Side-chain swaps in a minibinder against a Bacillus DUF3574 protein

The target was a DUF3574 domain-containing protein from Bacillus: MELLKGAVKLKEKIEIIVPGTTDAEKAADTSFYVDQALKILSEQFGGATAVKASGAYVSDQIGLIKEDVTKVYAFADKMTPESLAVVLDFADRMKSELSQECIGLEINGAFYLV

The starting binder was: GKGDPFHLMFVVSDDASPEERELFDRIIDAIEEFLERKGKSVRELTPAEKEELREEVRRLEEAR

Every structure and every change in binding described here came from a computer's prediction, and none was measured.

1. We begin with S13A, which left predicted binding about where it was. Ser13, on the binder's strand, had formed a hydrogen bond with the target's Lys71. Alanine has no hydroxyl to offer, and it rested against the target's Val51 instead. Either the bond was worth little or the small nonpolar contact made up for it. The starting design remained the incumbent.

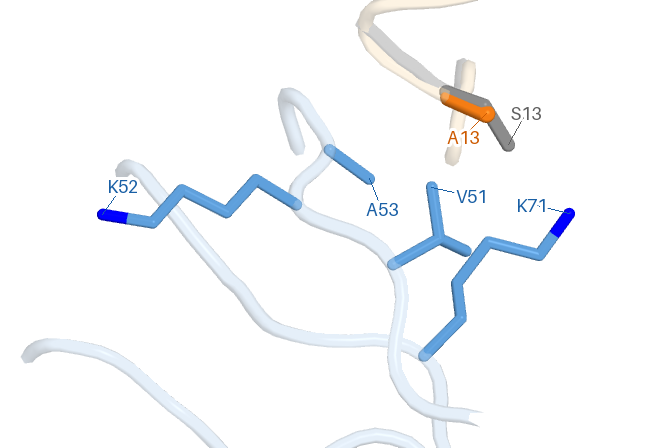
S13A beside the target's Val51, Lys52, Ala53 and Lys71, with the old side chain gray, the new one orange and target residues blue. In every panel, a dashed line is a polar contact in that particular model; the description keeps to bonds found in a majority of the models.

2. The next mutant combined P5N and F6L, and it was predicted to bind more tightly. Both swaps lay in the loop leading into the binder's strand. Asn5, like the proline, only grazed the target's Asp60, while Leu6 kept phenylalanine's contact with the target's Val58 and its backbone hydrogen bonds to Asp60. Elsewhere, the binder's Arg21 lost a hydrogen bond to the target's Ser54. These contacts did not explain the gain, and neither swap could claim it alone. Both were carried forward.

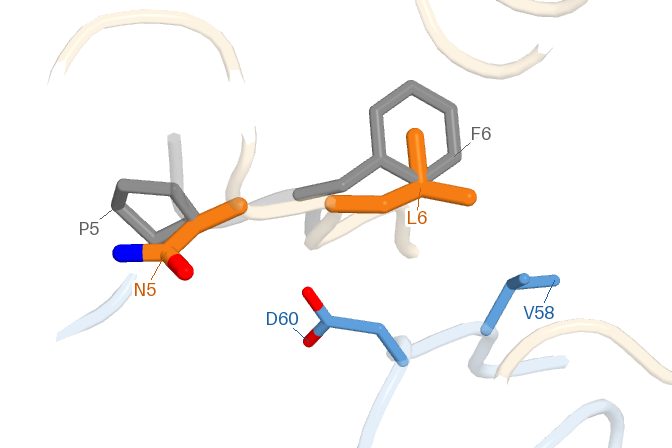
F6L and P5N, shown with the target's Val58 and Asp60.

3. With F10H and D14G together, the modelled interface deteriorated sharply. The binder's Phe10 and Asp14 had made backbone hydrogen bonds with the target's Ala56 and Lys52, respectively, as part of a strand-to-strand pairing. The mutant could not be placed reliably on the target, so there were no new contacts to read. A more polar ring within the strand, or a flexible glycine just beyond it, may have unsettled that pairing. Neither swap was kept.

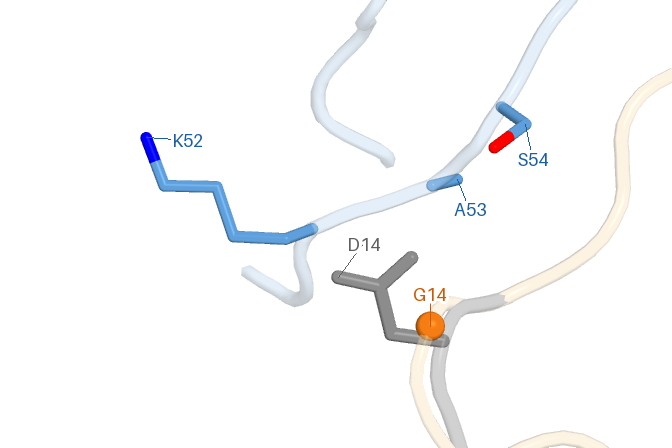
D14G, shown with the target's Lys52, Ala53 and Ser54.

4. H7R, on the binder's strand, was expected to help. Histidine had hydrogen-bonded to the target's Tyr57, whereas arginine formed a salt bridge with the target's Glu101. The binder's Leu6 also settled against the target's Asp60. Arginine is long and reliably positive, which probably suited it to reaching an acidic residue on a nearby target loop. This mutant became the incumbent.

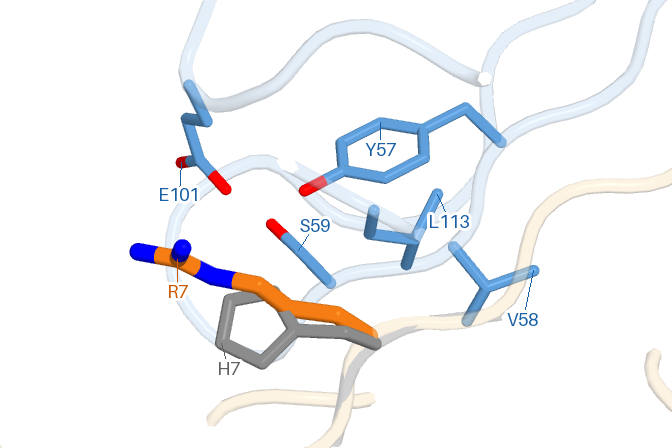
H7R among the target's Tyr57, Val58, Ser59, Glu101 and Leu113.

5. For K50Y, the predicted effect was strongly negative. Lys50, on the binder's second helix, had lain against the target's Asp60 and formed a salt bridge with it. Uncharged tyrosine only brushed that region, and the binder's Leu6 and Val42 each lost a contact with Asp60 too. New contacts from the binder's Arg7 and Leu8 did not compensate. The lysine's charge apparently helped secure this acidic loop, and it stayed.

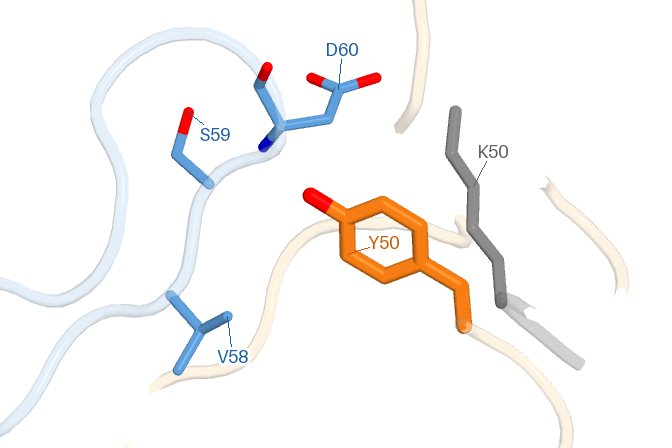
K50Y, shown with the target's Val58, Ser59 and Asp60.

6. The M9W mutant ranked far worse. From the binder's strand, Met9 had nestled among the target's Tyr57, Gly104, Phe111 and Leu113. Tryptophan touched all of these and reached the target's Ile17, Cys102 and Ile103 as well. So why would more contact hurt? A likely reading is that flexible methionine could follow the shape of this largely hydrophobic pocket, while a large, rigid ring system crowded it. Methionine was retained.

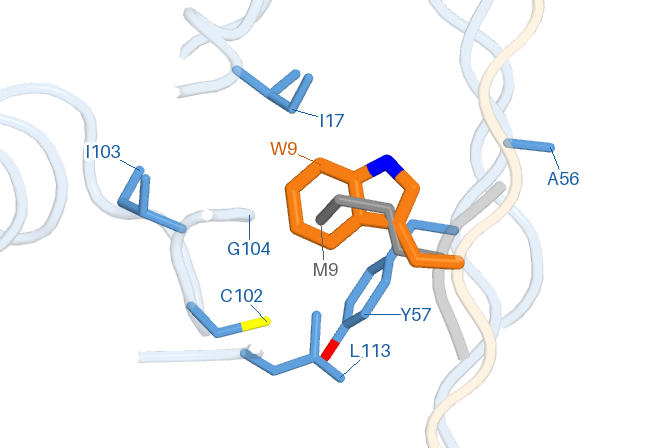
M9W among the target's Ile17, Tyr57, Cys102, Ile103, Gly104 and Leu113.

7. D14H made no real difference to predicted binding. In the loop after the binder's strand, histidine preserved aspartate's backbone hydrogen bond and contact with the target's Lys52. It also lay against the target's Ala53 and Ser54, hydrogen-bonding to both. Polar groups give up water to form such bonds, which may be why these brought no net gain. The incumbent stood.

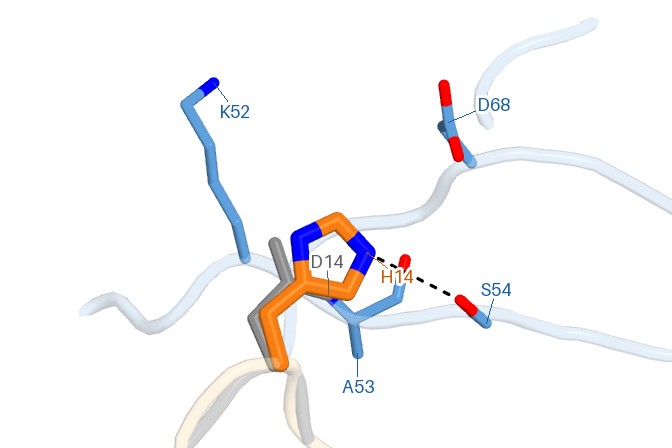
D14H near the target's Lys52, Ala53, Ser54 and Asp68.

8. D15F with K50Y was predicted to bind much more weakly. In the binder's loop, Phe15 merely skimmed the target's Val51, as aspartate had. Tyr50 again gave up the salt bridge to the target's Asp60, and although the binder's Arg7 now paired with that aspartate, it did not rescue the design. The binder's Leu6, Ser13 and Glu32 also lost contacts. Since K50Y had been so damaging by itself, it was the likely culprit. Both swaps were dropped.

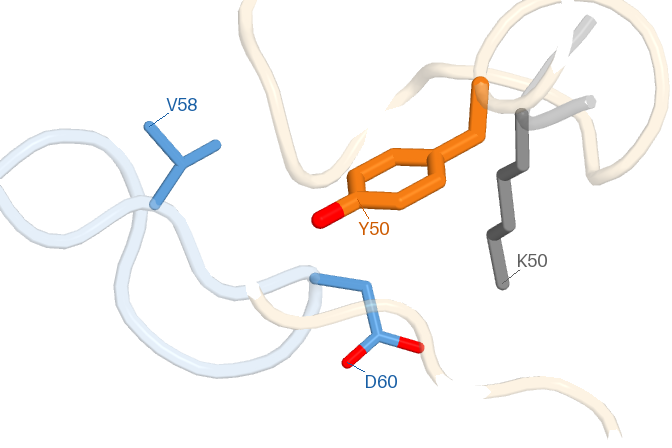
K50Y, shown with the target's Val58 and Asp60.

9. Next came L8F and D14S, a pair expected to hurt. On the binder's strand, Phe8 kept the backbone hydrogen bond with the target's Val58 and leaned on that residue as well. Ser14 kept aspartate's contacts with the target's Lys52 and added a hydrogen bond to its backbone. Nothing in these contacts accounted for the setback, and the incumbent was unchanged.

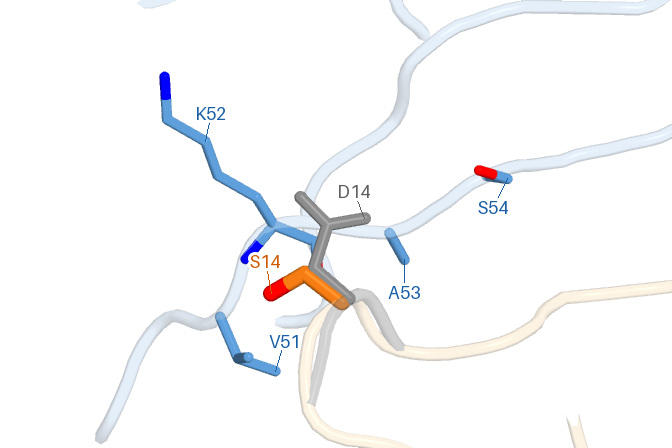
D14S beside the target's Val51, Lys52, Ala53 and Ser54.

10. A mutant carrying K2P, N5P and L23H ranked better. The binder's position 2, near its N terminus, and position 23, in its first helix, had no lasting contact with the target before or after. Position 5 returned to its original proline and still only grazed the target's Asp60. Prolines may have stiffened the opening loop, but that is a guess, as the contacts offered no explanation. All three swaps passed into the new incumbent.

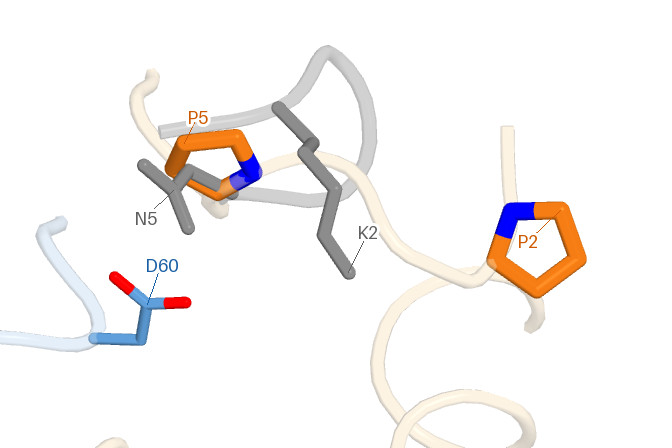
N5P and K2P, shown with the target's Asp60.

11. I28A was expected to hurt badly. Ile28 had reached from the binder's first helix to press on the target's Ala56. Alanine fell short of that residue and only brushed the target's Lys66, while a new contact between the binder's Asp14 and the target's Ala53 was no remedy. Trimming the side chain probably left a gap where the helix met the target's strand. Isoleucine stayed.

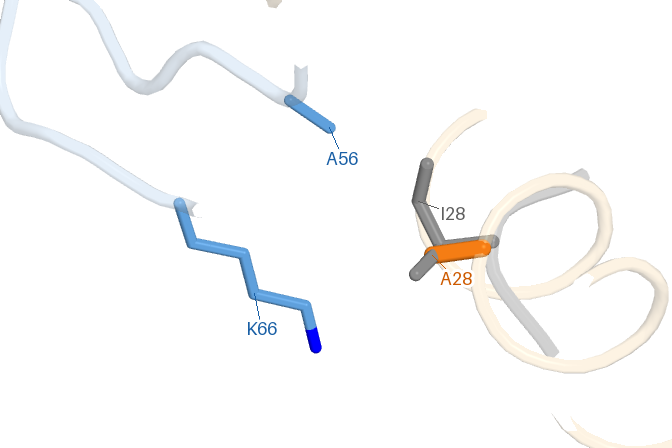
I28A, shown with the target's Ala56 and Lys66.

12. Under L6I, R7P and E32D, the modelled interface deteriorated. The binder's Ile6 lay along the target's Val58, Ser59 and Asp60 but lacked leucine's backbone hydrogen bonds. Pro7 touched the target's Tyr57 and Leu113 but could not pair with Glu101, and proline generally sits poorly in a strand. In the binder's first helix, Glu32 had rested on the target's Leu64 and formed a salt bridge with Lys66, and the shorter aspartate scarcely reached either. Any of these losses could have mattered. The mutant was set aside.

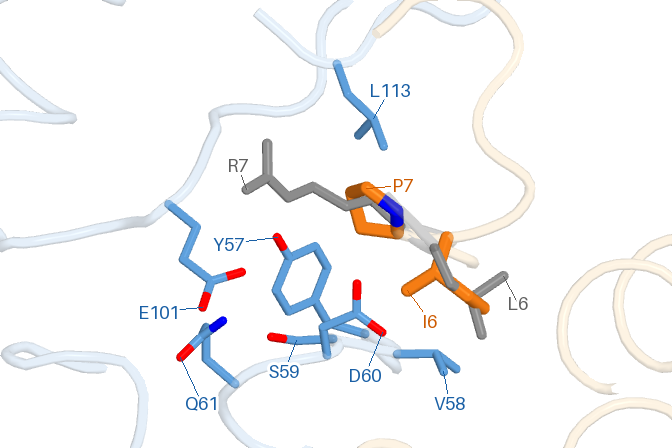
L6I and R7P near the target's Tyr57, Val58, Ser59, Asp60, Glu101 and Leu113.

13. The predicted effect of R26A was essentially neutral. Neither arginine nor alanine at this position in the binder's first helix held a contact with the target. Alanine is comfortable in helices, so there was presumably little to disturb. The incumbent kept its arginine.

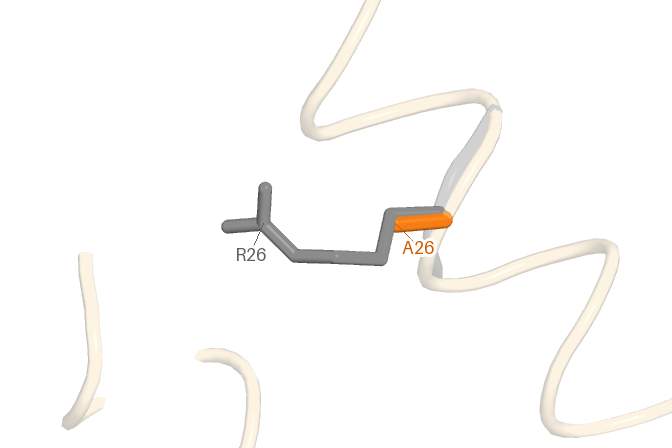
R26A, with no target residue near enough to be drawn.

14. Combining R7I, E32Q and K50Y gave a mutant that ranked far worse. Each swap removed a charge from the binder, and with it a salt bridge, to the target's Glu101, Lys66 and Asp60, respectively. Ile7 found contacts around the target's Tyr57 and Leu113, Gln32 hardly touched the target's Leu64, and Tyr50 lay against Asp60 while hydrogen-bonding to the backbone of the target's Val58. These neutral contacts seemed poor substitutes, although K50Y alone might have explained the result. None was adopted.

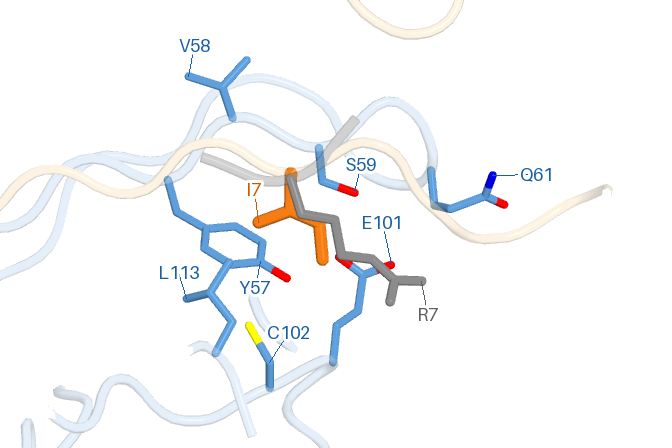
R7I among the target's Tyr57, Val58, Ser59, Glu101, Cys102 and Leu113.

15. With D4P and S17P, the design ranked about level with the incumbent. Both positions lay in binder loops. Asp4 had only a glancing contact with the target's Asp60, which proline gave up, and position 17 stayed clear of the target either way. Prolines were apparently tolerated at these fringes, but they were not carried forward.

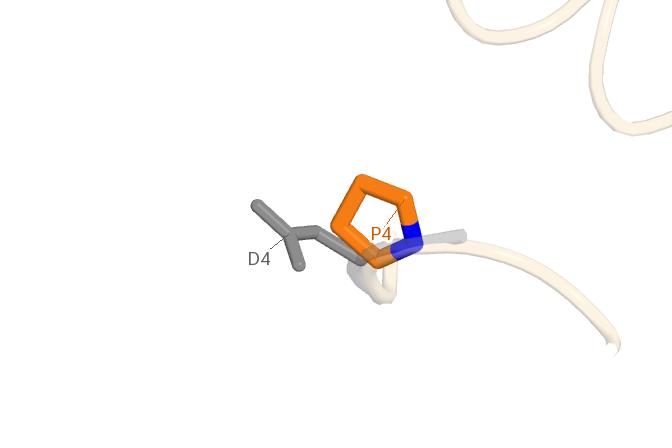
D4P, with no target residue within drawing range.

16. R7H, D14N and S17P together were predicted to weaken binding greatly. Back at histidine, the binder's position 7 lost its contact with the target's Tyr57 and its salt bridge to Glu101, apart from faint touches. Asn14 added hydrogen bonds to the target's Ser54, Pro17 remained out of contact, and the binder's Ile31 came away from the target's Val58. Given the earlier gain from H7R, its reversal was the leading suspect, though the other swaps could not be cleared. The incumbent held.

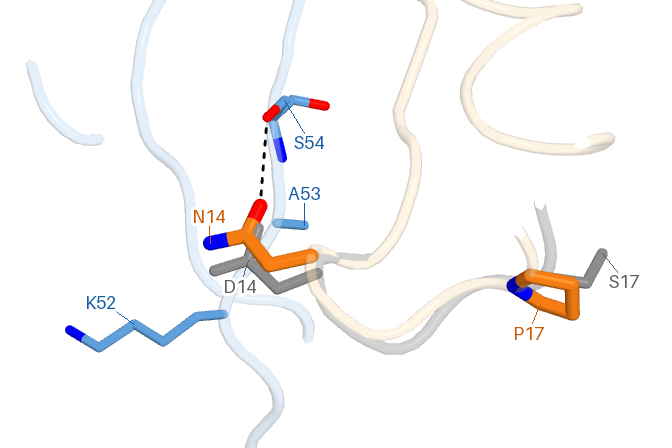
D14N and S17P, shown with the target's Lys52, Ala53 and Ser54.

17. The predicted effect of P5N with L8H was negative. The binder's Asn5 only skirted the target's Asp60 and Gln61. His8 kept the backbone hydrogen bond with the target's Val58 but lost leucine's close fit against it, and the binder's Ile31 parted from that valine too. Histidine may have been too polar for this spot, although P5N also undid part of an earlier favorable combination. Neither swap survived.

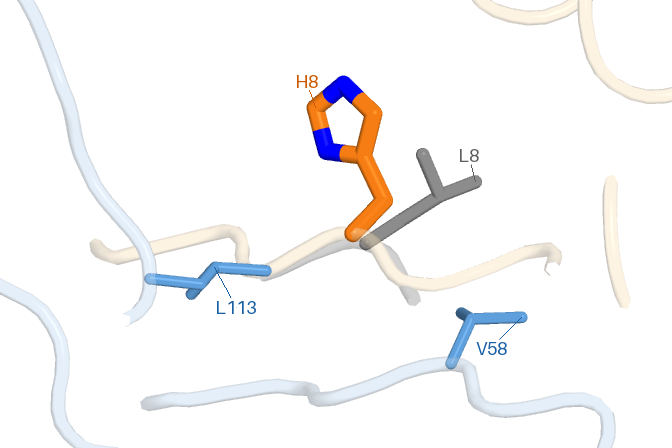
L8H, shown with the target's Val58 and Leu113.

18. The modelled interface deteriorated severely with L8V, F24L and R43S. The binder's Val8 kept its backbone bond but no longer rested on the target's Val58. In the first helix, Phe24 had covered the target's Ser54 and Ala56, whereas leucine reached only the serine. The binder's loop residue Arg43 had lain against the target's Gln61 and hydrogen-bonded to its backbone, and serine did neither. Each new side chain was smaller, suggesting lost reach, but the blame could not be divided. The mutant was discarded.

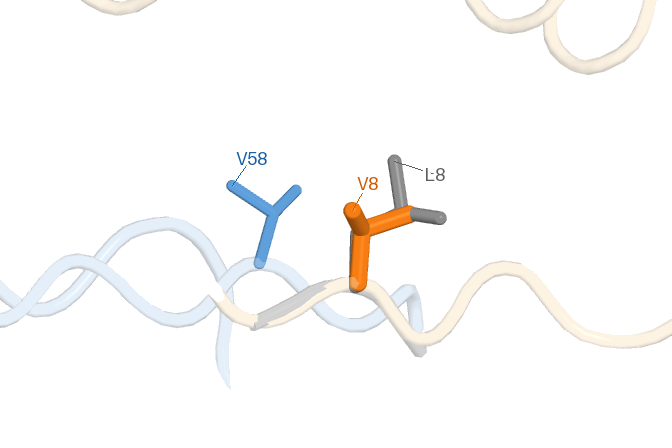
L8V beside the target's Val58.

19. L6F, L8T and E32T together were predicted to bind more weakly. The binder's Phe6 touched the target's Val58 but lost the backbone bonds to Asp60, and Thr8 lost both its bond and its close contact with Val58. Thr32 gave up the salt bridge to the target's Lys66. The binder's Arg7 also released the target's Glu101, and its Met9 shifted away from the target's Gly104 and Leu113. Phenylalanine had supported those backbone bonds in the starting design, so this loosening of the strand probably involved the other swaps. The incumbent remained.

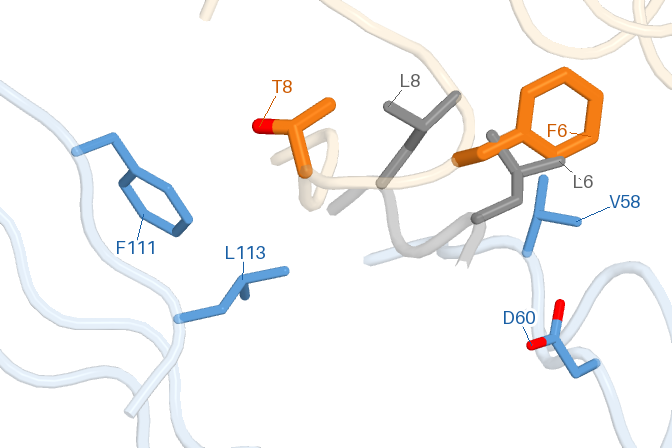
L6F and L8T, shown with the target's Val58, Asp60, Phe111 and Leu113.

The best design overall was the tenth mutant, which ranked far better than the start and had a confidently predicted interface. Its net changes were K2P, F6L, H7R and L23H, giving this sequence: GPGDPLRLMFVVSDDASPEEREHFDRIIDAIEEFLERKGKSVRELTPAEKEELREEVRRLEEAR

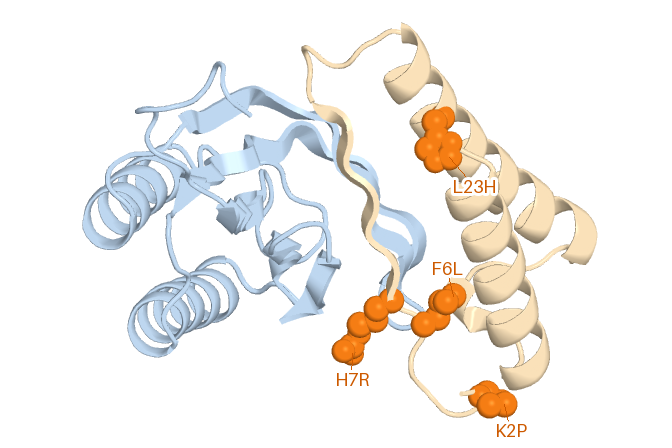
The final complex, with the target pale blue, the binder pale orange and side chains differing from the start as orange spheres.

So what did this target want? The predictions favored a binder that paired its backbone with the target's strand, joining binder positions 6, 8, 10, 12 and 14 to the target's Asp60, Val58, Ala56, Ser54 and Lys52, respectively. Along that stretch they favored arginine at binder position 7, facing the target's Glu101, and a flexible hydrophobic methionine at position 9, in the pocket lined by the target's Tyr57, Phe111 and Leu113. From the binder's helices, they favored isoleucine's bulk at position 28, over the target's Ala56, and lysine's positive charge at position 50, against the target's Asp60.

The case for the binder's Leu6, Leu8, Phe10, Phe24, Glu32 and Arg43 was less direct, because they were changed only in combinations. Even so, the predictions favored keeping the first four hydrophobic and about their present size, and the last two long and charged. The swaps most clearly to avoid were tryptophan at position 9, alanine at 28 and tyrosine at 50, while extra hydrogen bonds from position 14 offered no predicted advantage.